# Side-chain preferences at an antibody interface with YaaA

A tryptophan on a helix of the S4 domain-containing protein YaaA lies at the centre of the site examined here, flanked by hydrophobic and charged neighbours. The binder is an antibody Fv, varied in rounds that each begin from the best design so far, the parent. All structures and effects on binding come from computation, and none has been measured. Numbering is sequential along each chain.

Target sequence: MVQKIKIDTEYITLGQFLKLAELIDSGGMAKWFLSEYEIKVNGQQDQRRGRKLRAGDKISIQNAGSFEIV

Starting Fv: VH: QVQLQQSGPRLVRPSQTLSLTCAISGDSVSNPFIIWSWIRQSPSRGLEWLGRTDSLLAWTNDYAVSVKSRITVNPDTSRNQFTLQLNSVTPEDTALYYCARSDVREFGDAFDYWGQGTLVTVSS VL: QSALTQPASVSGSPGQSITISCTGTSSLVKYFDFLSWYQQHPDKAPKVLLYDVSKRLSGVSSRFSGSKSGNTASLTISGLQAEDQADYHCSSKAGRGQIVFGGGTKLTVL

This is the structural model for those sequences.
């Protein structure tokens, strides 16, 4: 049930994650998506497009499932 | 080129259901990046967003608090259209009704295409 | 009573610049950039001019510009022309899925 999202950098932003996870297909859509869907990072709600995500971080999105950065 | 063509009755009696249809050409009602909305306009309340449907993750609807108990917006993929049903109407529902779309990839919630408008009168 | 307040009317002469205000709560205007502007000529549907406060749609004249300060967004029309005479509406998002329009402003070009 948890999708693994591999990164090759120290971190990616939450906005970049949405695109990498194929939940959106453009940066312009990220702002809209974050205004519509509740997102939790490591169990805490975080709607910031620039939130840094590193290996081991867990993301859950209302109606879209759970993800882990690896 | 996207076009939204509205149809439906112009006169509805109090307590009945107002039903309007918005036919889409140049796009698909099931396009996951598009939101389909109903908006009405009256002299006393100006423009008033009523509700929407979209299929981004799954078919979902959102409705304005003021009409939430009486409204349904339904997509119809086979006819490439979406409908408004507003139950238990009163004369206060008399307005010019528009359908509109938002392209969330491009413009967020901004309404880039509108139907031609349908003036609906609620009267005995 | 709309949650976004616009002046009922404004006027200007050809060639002037005018500004139409749209004031709301911090969540409608200050903290987020979901504000749009529409032009509506008589007997026509609204036409979007700007989105995200200041971004113009393709084909919209650069005479139309948008900005915000605090809880007030502004539409500025420079080089006013007779065809700019219309109603102008702002809109924003009042939470997930909820769209709000301002009360509208009638612009008269004298």
């Amino acid at each position: 049930m948890v999708q693994k999202i591999k990164i090759d950098t120290e971190y990616i932003t939450l906005g970049q994650f949405l695109k990498l996870a194929e939940l959106i297909d453009s940066g312009g859509m990220a702002k809209w998506f974050l205004s519509e869907y509740e997102i939790k990072v490591n169990g805490q709600q975080d709607q910031r497009r620039g939130r840094k995500l590193r290996a081991g971080d867990k993301i859950s999105i209302q109606n879209a499932g759970s993800f882990e950065i690896v | 080129q996207v076009q939204l063509q509205q149809s439906g009755p112009r006169l509805v009696r109090p307590s009945q259901t107002l039903s309007l249809t918005c036919a889409i050409s140049g796009d698909s009602v099931s396009n996951p990046f598009i939101i389909w909305s109903w908006i009405r306009q009256s002299p006393s309340r100006g423009l008033e967003w009523l509700g929407r449907t979209d299929s981004l993750l799954a078919w979902t609807n959102d409705y304005a608090v003021s009409v939430k108990s009486r409204i349904t917006v339904n997509p119809d993929t086979s006819r490439n259209q979406f409908t408004l049903q507003l139950n238990s109407v009163t004369p206060e529902d008399t307005a010019l009704y528009y359908c509109a779309r938002s392209d969330v990839r491009e413009f967020g919630d901004a309404f880039d295409y509108w139907g031609q408008g349908t003036l609906v009168t609620v009267s005995s | 009573q709309s949650a976004l307040t616009q002046p009922a009317s404004v006027s200007g002469s050809p060639g002037q610049s005018i500004t139409i205000s749209c004031t709301g709560t911090s969540s409608l205007v200050k903290y987020f950039d979901f504000l749009s502007w529409y032009q509506q000529h008589p007997d026509k549907a609204p036409k979007v001019l700007l989105y995200d406060v200041s971004k113009r749609l393709s084909g919209v004249s650069s005479r139309f510009s948008g900005s915000k300060s605090g809880n007030t967004a502004s539409l500025t029309i420079s080089g006013l022309q007779a065809e700019d005479q219309a109603d102008y509406h702002c809109s924003s998002k009042a939470g997930r899925g909820q769209i709000v329009f301002g009360g509208g402003t009638k612009l008269t070009v004298l």

In the starting model, heavy-chain I35, L56, V104 and D109 surround target W32. Heavy-chain R52 and light-chain K93 form salt bridges with target E36, while heavy-chain R105 pairs with target D25.

## 1. Heavy-chain V104→W

The substitution V104→W in heavy-chain CDR-H3 ranks lower than the starting design. Valine rests against target M29 and W32, whereas the tryptophan variant cannot be placed reliably. The indole may be too large for this space.

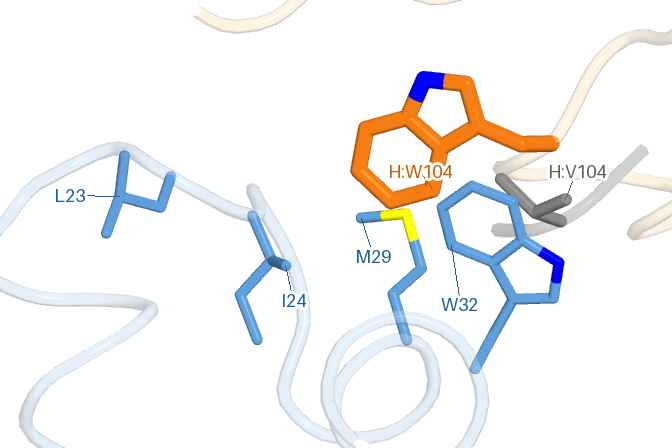
Heavy-chain V104→W, with the old side chain in gray, the new one in orange, and target L23, I24, M29 and W32 in blue. Dashes in these pictures mark polar contacts in a single prediction; the description keeps to bonds found in a majority of the models.

## 2. Heavy-chain V104→E

With heavy-chain V104→E, computed binding goes down sharply. Again the model settles on no dependable arrangement. A plausible cause is the cost of burying a carboxylate where valine meets the nonpolar surfaces of target M29 and W32.

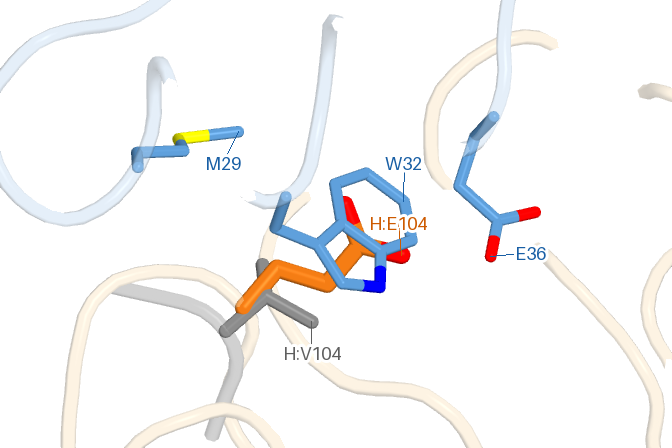
Heavy-chain V104→E, superimposed on the parent's pose, with target M29, W32 and E36.

## 3. Heavy-chain R52→L and R105→S

Together, heavy-chain R52→L in CDR-H2 and R105→S in CDR-H3 are expected to hurt binding. The arginines pair with target E36 and D25, respectively, and neither replacement carries a charge. Losing these salt bridges probably matters, but the variant's geometry is uncertain and the two effects cannot be separated.

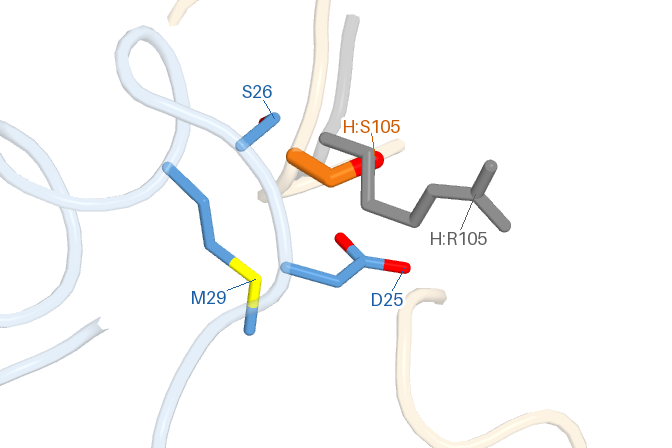
Heavy-chain R105→S, superimposed on the parent's pose, with target D25, S26 and M29.

## 4. Light-chain R96→P

Light-chain R96→P in CDR-L3 ranks higher and gives the new parent. Proline lies against target E36, as arginine does. Elsewhere, light-chain F34 gains contact with target W32 and light-chain K93 settles against target S35, while light-chain D52 loses its salt bridge to target K31. Because proline restricts the backbone, it may hold the loop in a shape that suits the helix.

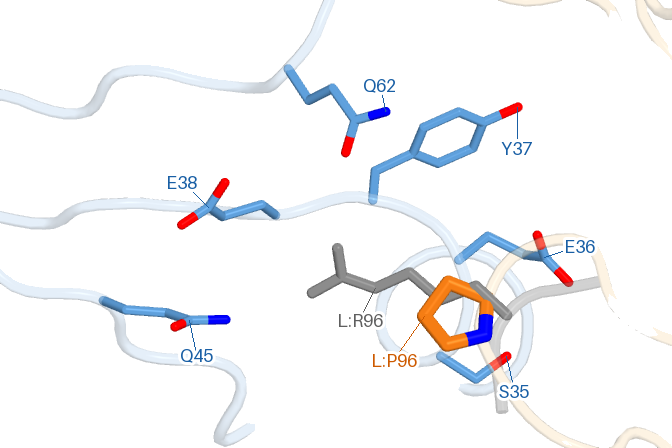
Light-chain R96→P with target S35, E36, Y37 and Q62.

## 5. Heavy-chain P32→R

Computed binding goes up with heavy-chain P32→R in CDR-H1, and the substitution is carried forward. Proline has no lasting contact with the target, but arginine donates hydrogen bonds to the backbone of target E22 and L23. Its length and polar tip appear to extend the interface to this loop. Light-chain D33 also comes to rest against target K31.

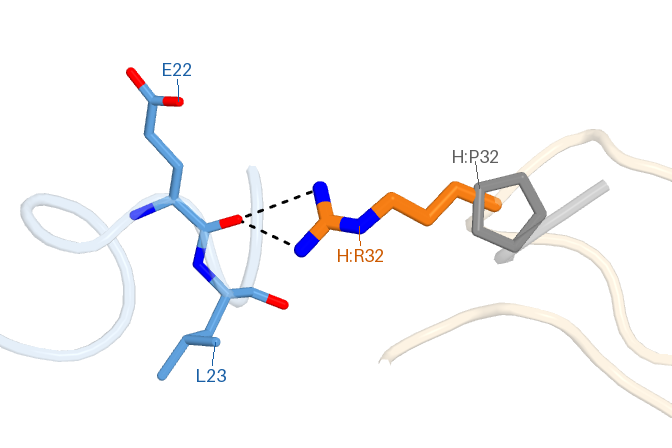
Heavy-chain P32→R with target E22 and L23.

## 6. Heavy-chain L57→F and R105→I

Combining heavy-chain L57→F in CDR-H2 with R105→I lowers the ranking. In the parent, leucine touches target F33, Y37, N63 and A64, and phenylalanine exchanges N63 for L23. Isoleucine gives up the salt bridge to target D25 and only grazes that region. Heavy-chain R32 also loses its bond to target L23, and heavy-chain L56 its contact with target F33. The missing charge is a reasonable suspect, although neither substitution is tested alone.

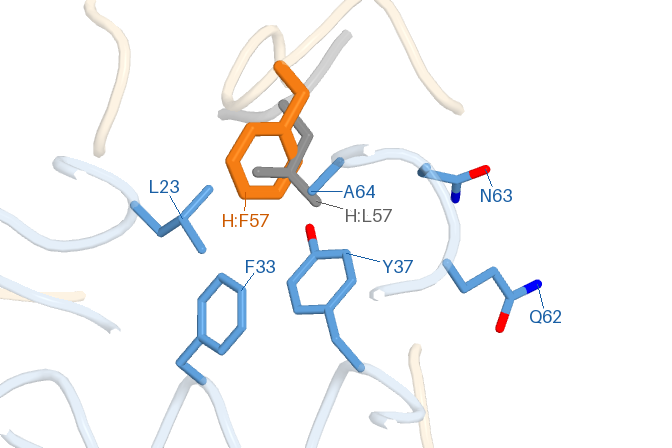
Heavy-chain L57→F with target L23, F33, Y37, N63 and A64.

## 7. Heavy-chain L57→V

Heavy-chain L57→V leaves computed binding about the same, so the parent stands. The shorter valine retains target Y37 and A64 but no longer reaches F33 or N63, and the bond from heavy-chain R32 to target L23 disappears. A smaller aliphatic group seems sufficient here.

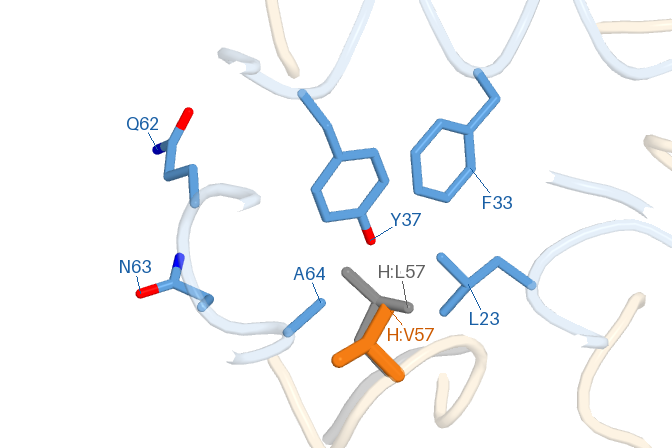
Heavy-chain L57→V with target F33, Y37, N63 and A64.

## 8. Heavy-chain R32→F and light-chain G97→Q

The pairing of heavy-chain R32→F with light-chain G97→Q in CDR-L3 ranks lower. Phenylalanine cannot reproduce arginine's hydrogen bonds to target E22 and L23 and merely brushes them. Glutamine keeps glycine's backbone bond to target E36, adds further contact there and hydrogen-bonds to target Q62.

Meanwhile, heavy-chain L56 and L57 lose target F33, light-chain P96 loses target E36, and heavy-chain D62 brings a negative charge near that glutamate. The losses apparently outweigh the new bonds, though the share of each substitution is unresolved.

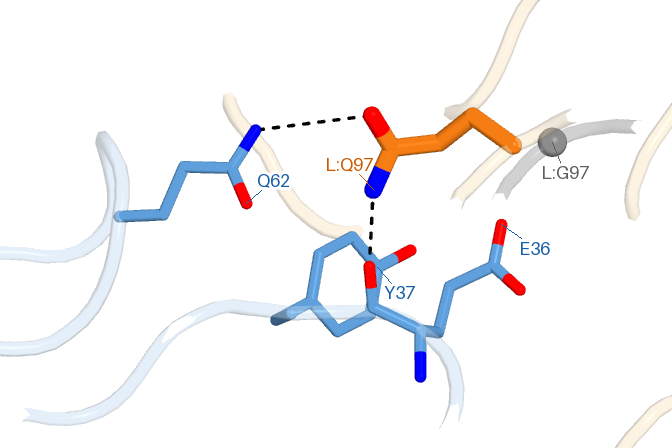
Light-chain G97→Q with target E36, Y37 and Q62.

## 9. Heavy-chain V104→A and R105→L

Computed binding goes down when heavy-chain V104→A accompanies R105→L. Alanine still touches target W32 but falls short of M29. Leucine lies against target D25 and M29 without forming a salt bridge. Either the smaller side chain at 104 or the lost charge at 105 could be responsible.

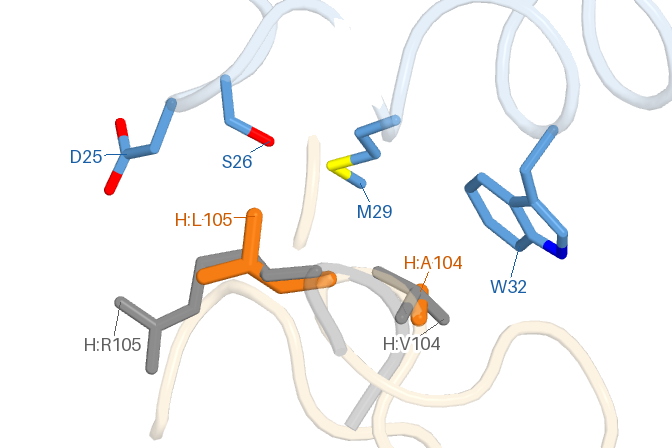
Heavy-chain V104→A and R105→L with target D25, S26, M29 and W32.

## 10. Light-chain D33→Q

Light-chain D33→Q in CDR-L1 ranks about level with the parent and is not retained. Glutamine stays against target K31 but lacks aspartate's salt bridge to it. That ion pair thus appears to contribute little, perhaps because water competes for both charges.

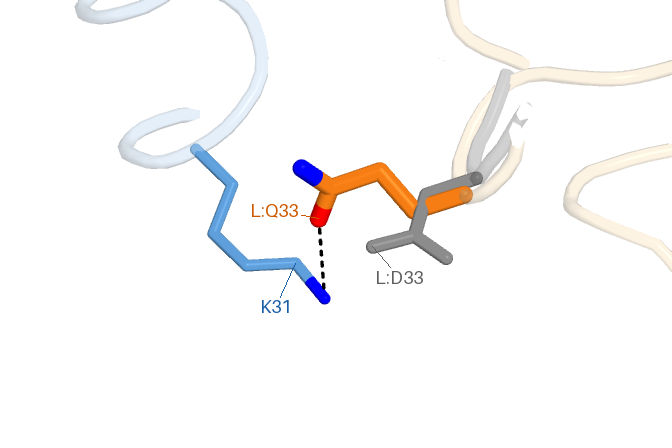
Light-chain D33→Q with target K31.

## 11. Heavy-chain L57→N

Heavy-chain L57→N is expected to hurt binding. Asparagine keeps only target N63, giving up F33, Y37 and A64. Heavy-chain R32 loses its bond to target L23, and target M29 loses contact with heavy-chain L56 while gaining heavy-chain R105. Since the smaller valine is tolerated, polarity beside the target's aromatic rings is a likelier cause than size.

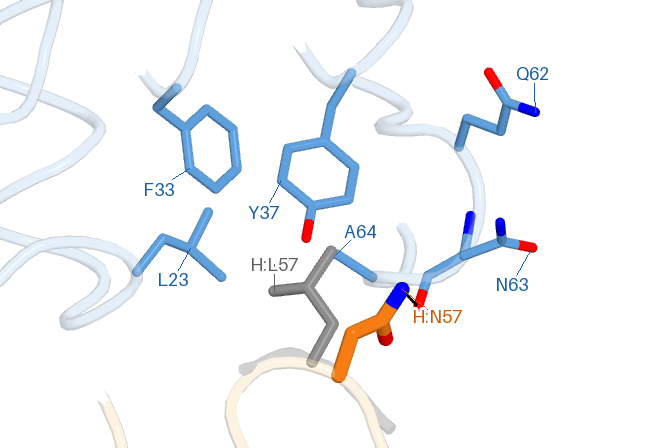
Heavy-chain L57→N with target F33, Y37, N63 and A64.

## 12. Light-chain D33→E

The ranking hardly moves with light-chain D33→E, and aspartate stays. Glutamate preserves both the close contact and the salt bridge with target K31. Taken with round 10, this suggests a position tolerant of modest changes in length and charge.

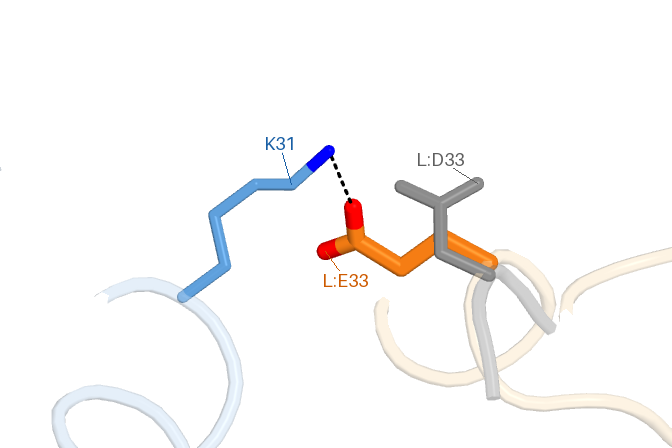
Light-chain D33→E with target K31.

## 13. Light-chain F34→L

Light-chain F34→L in CDR-L1 makes no appreciable difference to computed binding, and the parent is kept. Phenylalanine spans target K31, W32 and S35, whereas leucine reaches only K31. Light-chain D33 also disengages from that lysine, and heavy-chain D62 approaches the like-charged target E36. The contacts do not explain why these changes cost so little.

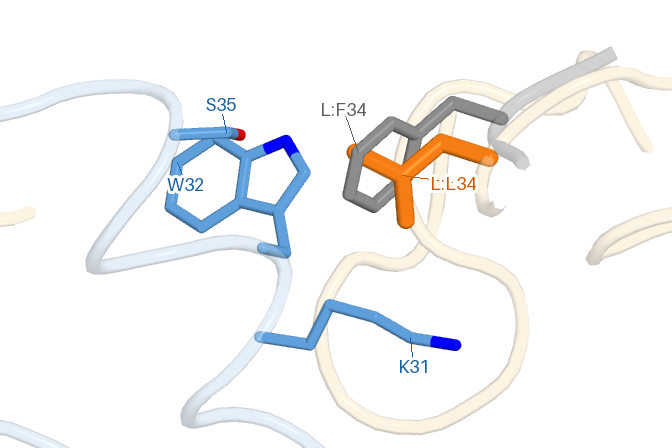
Light-chain F34→L with target K31, W32 and S35.

## 14. Light-chain K93→L

Light-chain K93→L in CDR-L3 ranks far lower. Leucine touches target S35 and E36 but cannot replace lysine's salt bridge to E36. Heavy-chain L56 shifts from target M29 and W32 toward L23, heavy-chain R32 loses its bond to that leucine, and heavy-chain R105 gains target M29. The positive charge may matter so much because target E36 also lies near the acidic heavy-chain D109, whose repulsion lysine could offset.

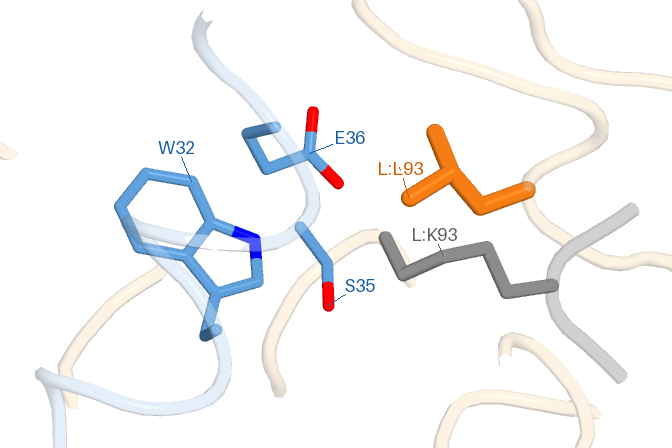
Light-chain K93→L with target W32, S35 and E36.

## 15. Heavy-chain G108→M

Heavy-chain G108→M in CDR-H3 is expected neither to help nor to hurt, so glycine remains. Glycine scarcely reaches target W32, while methionine lies against it. The added contact may be cancelled by the cost of ordering a flexible side chain.

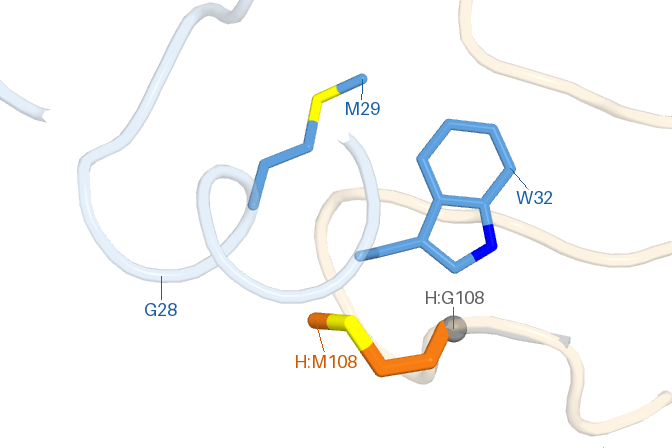
Heavy-chain G108→M with target G28, M29 and W32.

## 16. Heavy-chain L56→F and A58→I

With heavy-chain L56→F and A58→I in CDR-H2, computed binding goes up, and both enter the parent. Phenylalanine meets the same target residues as leucine: M29, W32, F33 and Y37. Isoleucine reaches target N63, where alanine has no stable contact. Heavy-chain R105 takes over target M29 from heavy-chain V104, and heavy-chain L57 loses target A64. The ring may fill this aromatic patch better, or isoleucine may usefully widen the interface, but the gain can be assigned only to the pair.

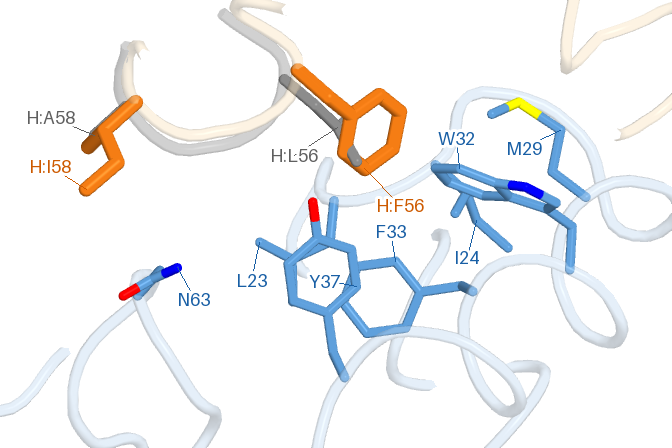
Heavy-chain L56→F and A58→I with target M29, W32, F33, Y37 and N63.

## 17. Heavy-chain R32→F

On its own, heavy-chain R32→F ranks lower. In this parent, arginine hydrogen-bonds to the backbone of target L23, whereas phenylalanine finds no persistent partner. Heavy-chain R105 also loses target M29. In agreement with rounds 5 and 8, the target loop seems to reward a long hydrogen-bond donor over hydrophobic bulk.

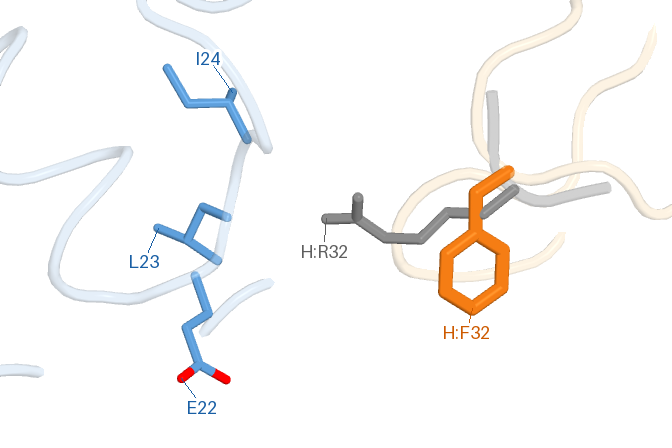
Heavy-chain R32→F with target E22, L23 and I24.

## The resulting design and the target's preferences

The best design is that of round 16, which ranks far higher than the start. It carries light-chain R96→P and heavy-chain P32→R, L56→F and A58→I, and its interface is predicted with confidence.

Final Fv: VH: QVQLQQSGPRLVRPSQTLSLTCAISGDSVSNRFIIWSWIRQSPSRGLEWLGRTDSFLIWTNDYAVSVKSRITVNPDTSRNQFTLQLNSVTPEDTALYYCARSDVREFGDAFDYWGQGTLVTVSS VL: QSALTQPASVSGSPGQSITISCTGTSSLVKYFDFLSWYQQHPDKAPKVLLYDVSKRLSGVSSRFSGSKSGNTASLTISGLQAEDQADYHCSSKAGPGQIVFGGGTKLTVL

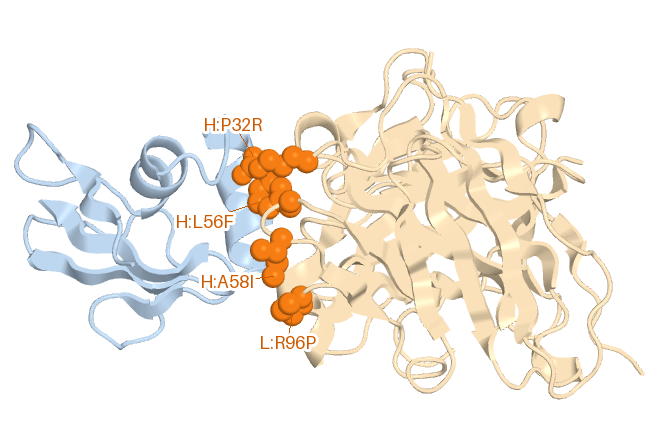
The final complex, with the target in pale blue, the binder in pale orange and side chains that differ from the start as orange spheres.

The predictions favor hydrophobic cover over target M29, W32, F33 and Y37. On the heavy chain, this means a compact valine at 104, leucine or valine at 57, and F56 together with I58, which reaches target N63. Around this core they favor positive side chains: light-chain K93 at target E36 most clearly, and heavy-chain R32 at the backbone of target L23. Heavy-chain R52 and R105, facing target E36 and D25, also appear worth keeping, although that evidence comes only from paired substitutions. Proline is preferred to arginine at light-chain 96.

Light-chain 33 and 34 and heavy-chain 108 tolerate the replacements tried. The changes predicted to weaken binding are great bulk or negative charge at heavy-chain 104, a polar amide at heavy-chain 57, an aromatic ring in place of heavy-chain R32, and loss of the positive charge at light-chain 93.